Biochemist: The target is the hydrogenase maturation factor HypA: MHEYSLARALLNQVEQVFRREEAVGVRRVDVTIGQFSGVDPDLLRMAFEDLNQQSPFAAVELLIEKVDLEVRCDRCSTEFQVEQFRFVCPNCECGSVKVLRGEDMILERVVLEAI

The starting design is a 94-residue minibinder: NERPLTPEERAVIRESLEVLEELVEDPEFLREAREVAKKVEEALRRSGDIRRIREVMREIERVGAKAEEPRVGKAFAELAKLLNDALKEALARQ

Where do they meet?

Structural biologist: Binder helices 3 and 4 lie against a site made mostly of loops. The target offers aromatic F36, F85 and F87, accessible backbone at C94 and V97, and acidic D40, D74 and E103. All structures and binding effects here are computed, not measured.

Biochemist: What does A77F do?

Structural biologist: It far outperforms the start in silico. On helix 4, alanine reaches only target F36, whereas phenylalanine also meets L69, F87 and E103. The ring probably fills a largely hydrophobic space that a methyl leaves empty. This variant becomes the parent, the best design so far, on which the next is built.

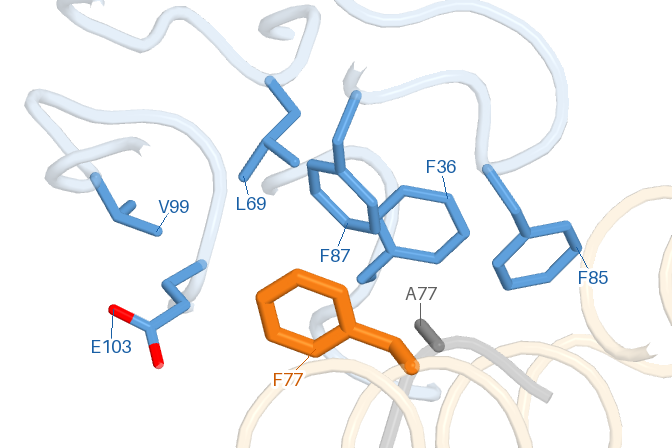
A77F, with the old side chain gray, the new one orange, and target residues including F36, L69, F87 and E103 blue. Throughout, dashed lines are the polar contacts of just the one model drawn; the discussion ignores those that don't recur across predictions.

Biochemist: And I60L+A80W?

Structural biologist: The pair is computed to be favorable and is carried forward. Tryptophan keeps alanine's contact with target F87 and extends to V97, while leucine only grazes target F85, where isoleucine packed. Binder E61 trades its salt bridge with target R86 for contact with F87. The indole's broad surface plausibly outweighs the losses, though neither substitution is tested alone.

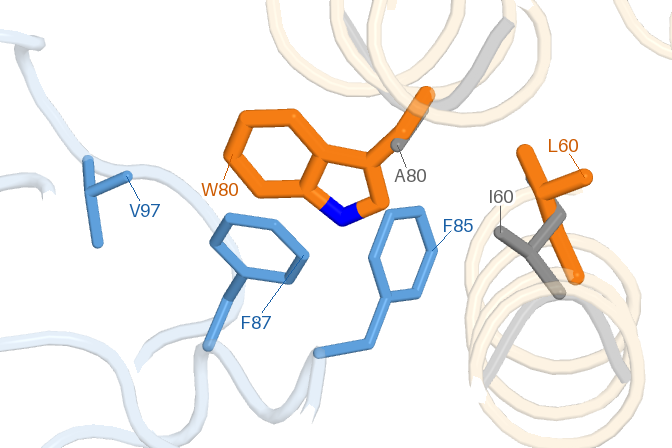
I60L+A80W beside target F85, F87 and V97.

Biochemist: What about K88F?

Structural biologist: It is neutral in silico, so the parent stays. Either side chain rests against target D74, and binder L87 loses touch with target G95. The ring seems to find nothing extra to bury.

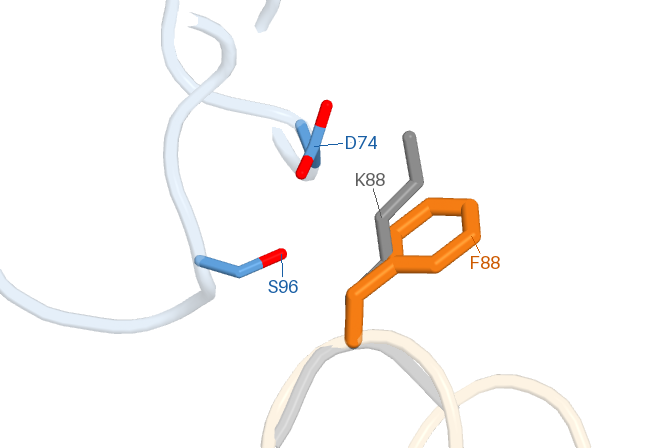
K88F near target D74 and S96.

Biochemist: How does R54S+K81N fare?

Structural biologist: It underperforms in silico and is dropped. Asparagine gives up the salt bridge from binder K81 to target E103, and serine loses arginine's faint contact with target G95. The missing charge pair is a likely cost, which new contacts with target V88 and V97 apparently cannot repay.

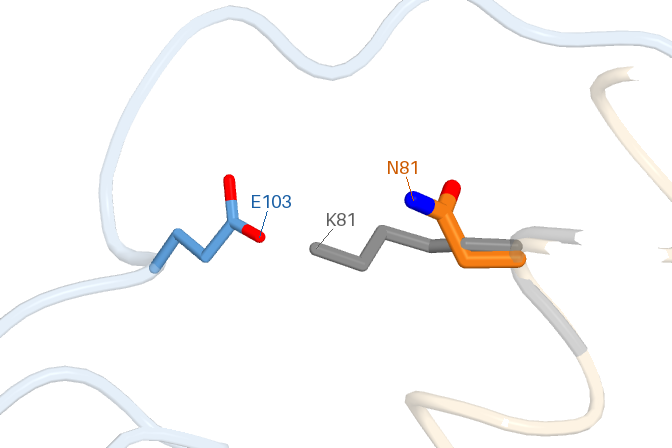
K81N beside target E103.

Biochemist: What happens with M57E+E61V+K74V+W80Q?

Structural biologist: That set is computed to be strongly unfavorable. The binder shifts, and glutamine replaces tryptophan's packing with hydrogen bonds to the target backbone at F87 and G95. Position 61 moves from target F85 and F87 to R86 and V88, while position 57 stays marginal. Binder V74 and R71 are out of contact with target G38, and binder P70 leaves target V39 and D40. The new hydrogen bonds seem a poor exchange for so much packing.

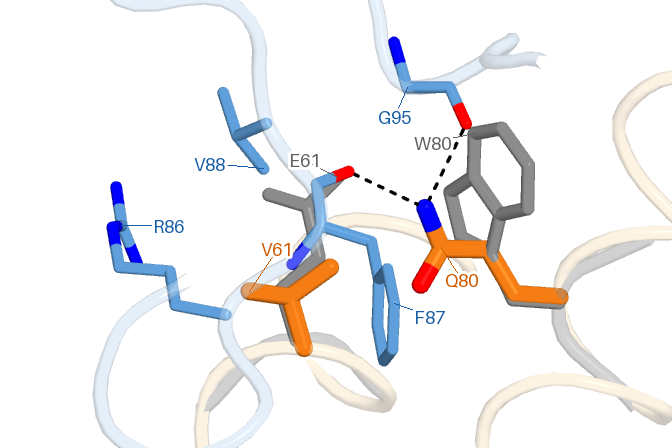
E61V+W80Q near target R86, F87, V88 and G95, with the old binder laid onto the new pose.

Biochemist: And A65P+N84I+K88R+L91I?

Structural biologist: This variant underperforms the parent in silico. Isoleucine at 84 cannot make asparagine's hydrogen bond to the target V97 backbone, which may be the cost. Yet arginine bonds to that backbone and pairs with target D74, albeit near the like-charged K98. Proline sits closer against target Q84 and F85, and position 91 stays peripheral. With such mixed changes, the cause is uncertain.

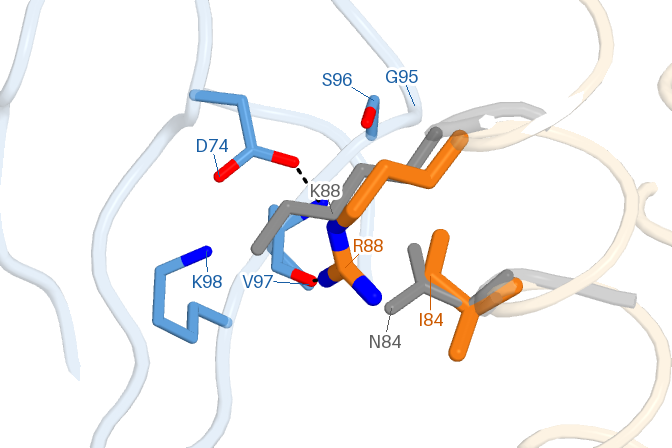
N84I+K88R with target D74, S96, V97 and K98.

Biochemist: What of L60K+R71L+F76N+W80H?

Structural biologist: It is computed to be highly unfavorable, with no reliable placement of the binder. In the parent, F76 covers target F85, W80 covers target F87 and V97, and R71 meets target H2 and G38. Making both aromatics smaller and more polar plausibly undermines the hydrophobic center.

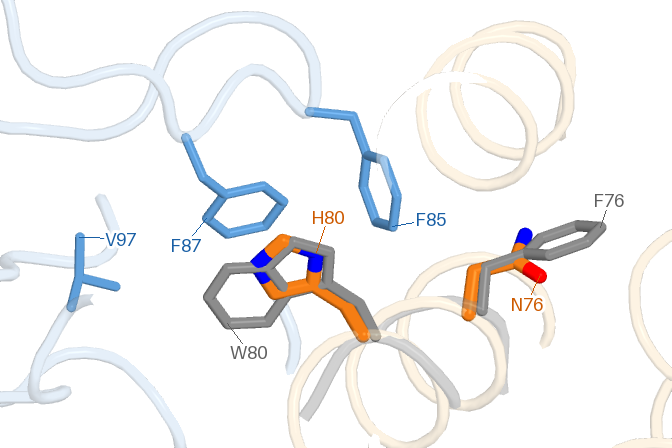
F76N+W80H laid onto the parent's pose, beside target F85, F87 and V97.

Biochemist: What does K74E do alone?

Structural biologist: The computed result is essentially unchanged, and lysine stays. Glutamate still lies along target F36 and G38, adding S37. Tolerance of a charge reversal suggests that this contact depends little on charge.

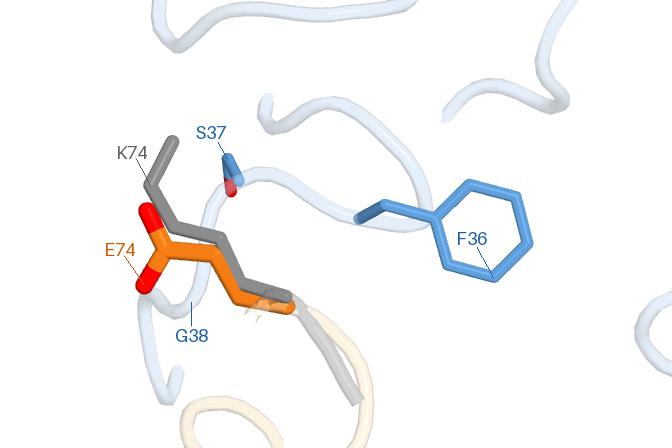
K74E against target F36, S37 and G38.

Biochemist: And L23A+E61Q+K74R+W80H?

Structural biologist: In silico, it underperforms. Histidine retains target F87 but falls short of V97, consistent with a preference for tryptophan's larger ring. Other changes cloud that reading: position 61 swaps target F87 for R86, arginine gains a hydrogen bond to the target F36 backbone, and binder positions 71 and 74 lose target G38. Position 23 has no lasting target contact either way.

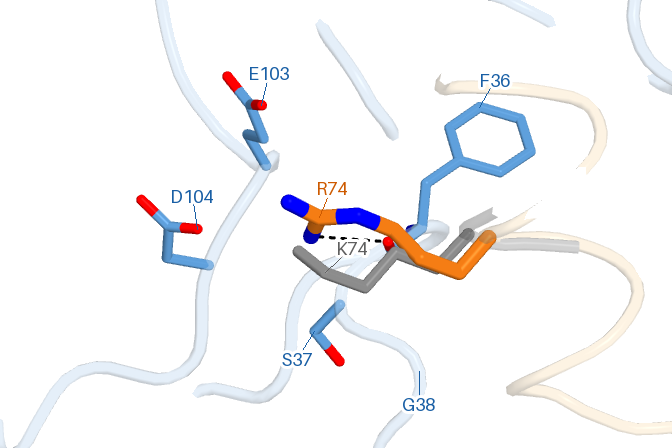
K74R near target F36, S37, G38 and E103.

Biochemist: How about R14E+K74R+E78L+K88A?

Structural biologist: It roughly matches the parent in silico and is not kept. Arginine again bonds to the target F36 backbone, and leucine removes a negative charge near target E103. Alanine only brushes target D74, where lysine packed, and position 14 stays out of contact. These effects may be small or may cancel.

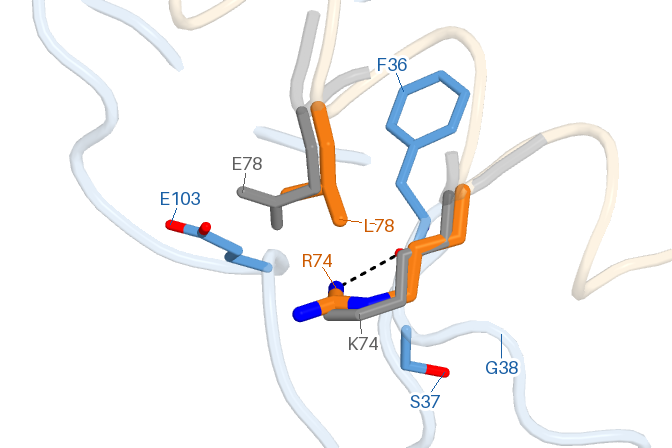
K74R+E78L with target F36, S37, G38 and E103.

Biochemist: What comes of R71K+G73K+K74L+F77Y?

Structural biologist: The combination is computed to be favorable and becomes the parent. Tyrosine keeps the ring's contacts except target F85 and adds a hydrogen bond to target E103. Binder K71 keeps target H2 but loses G38, binder L74 keeps target G38 but loses F36, and position 73 still only skims the surface. Binder R54 also gains a bond to the target C94 backbone. A hydroxyl facing a carboxylate is an attractive explanation, but it is not isolated here.

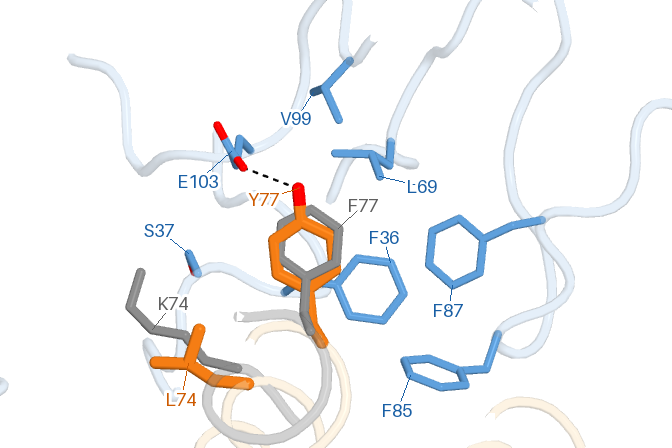
K74L+F77Y among target F36, L69, F87 and E103.

Biochemist: And F76D+K81V?

Structural biologist: It underperforms by a wide margin in silico, and no dependable pose emerges. Aspartate puts a charge where a ring lay against target F85, and valine cannot replace lysine's salt bridge to target E103. Either loss could contribute.

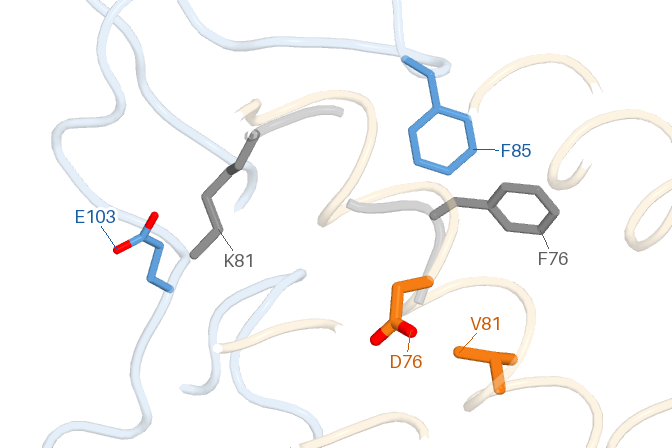
F76D+K81V with target F85 and E103.

Biochemist: What about Y77E+N84A+L87R+K88Q?

Structural biologist: These are computed to be very unfavorable together, leaving the binder's position uncertain. Glutamate would bring a negative charge into the tyrosine's hydrophobic niche, beside target E103. The other substitutions replace binder N84 and K88, which bond to the target V97 backbone, and binder L87, which rests on target S96. Helix 4 probably loses several holds at once.

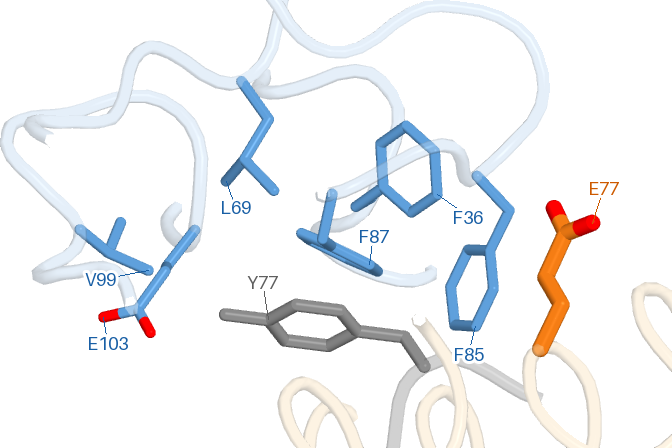
Y77E with target F36, L69, F87 and E103.

Biochemist: How does V24I+K71Y+K73Q+Y77F compare?

Structural biologist: In silico it greatly underperforms the parent. Phenylalanine regains target F85 but forfeits the hydrogen bond to E103, and binder R54 loses target C94. Position 71 still meets target H2, 73 remains marginal, and 24 stays off the interface. This fits a role for those hydrogen bonds, but the contacts do not fully explain so large a drop, since earlier parents carry F77.

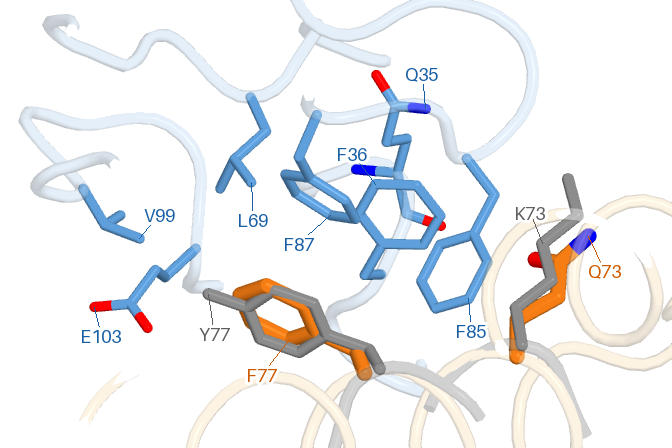
K73Q+Y77F near target Q35, F36, F85 and E103.

Biochemist: What does A65G do?

Structural biologist: It makes no appreciable difference in silico, so alanine stays. Both residues scarcely reach target Q84 and F85, suggesting that this helix 3 methyl contributes little.

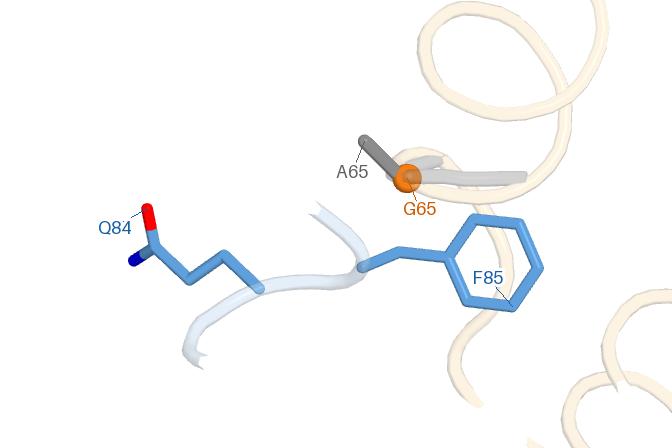
A65G beside target Q84 and F85.

Biochemist: And P70K?

Structural biologist: The substitution is computed to be unfavorable. Lysine meets target G38, V39 and D40 just as proline does, so the contacts do not explain it. Proline's rigid ring may better suit the start of helix 4.

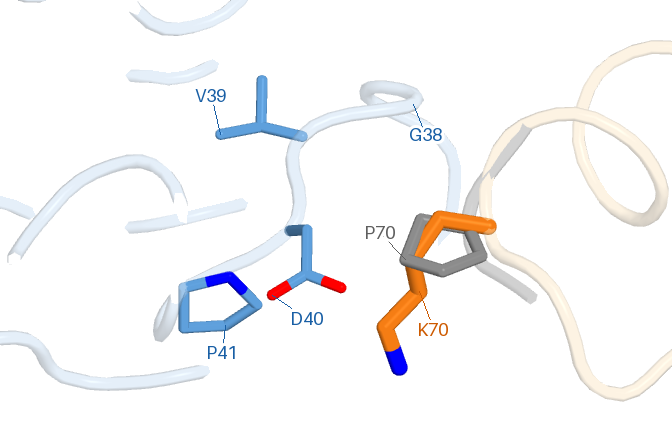
P70K against target G38, V39, D40 and P41.

Biochemist: Which design is best overall?

Structural biologist: The one carrying I60L+R71K+G73K+K74L+A77Y+A80W, which far outperforms the start in silico and has a confidently predicted interface: NERPLTPEERAVIRESLEVLEELVEDPEFLREAREVAKKVEEALRRSGDIRRIREVMRELERVGAKAEEPKVKLAFYELWKLLNDALKEALARQ

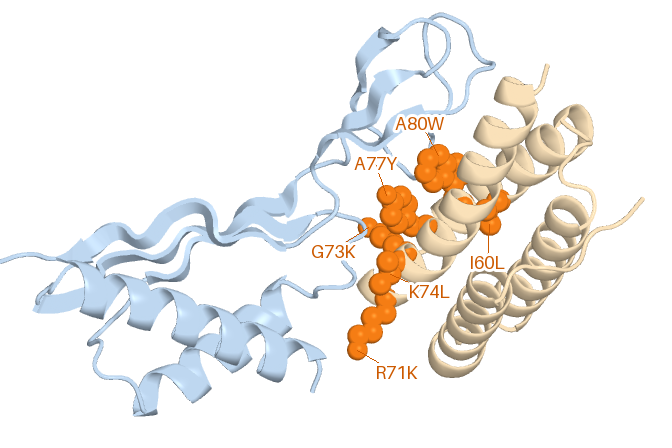
The final complex, with the target pale blue, the binder pale orange, and side chains that differ from the start as orange spheres.

Biochemist: So what does this target want from a binder?

Structural biologist: The predictions favor an aromatic face on helix 4. The clearest evidence is for a ring at 77 against target F36, L69 and F87, probably best as tyrosine bonding to E103. Grouped substitutions also support tryptophan at 80 over target F87 and V97, and phenylalanine at 76 on target F85.

Around that center, they favor proline at 70 and, less certainly, lysine at 81 paired with target E103, asparagine at 84 bonding to the target V97 backbone, and arginine at 54 reaching target C94. Binder positions 65, 74 and 88 tolerate some variety. The predictions argue against putting small polar or charged side chains in place of the central aromatics, or giving up the salt bridge beside them.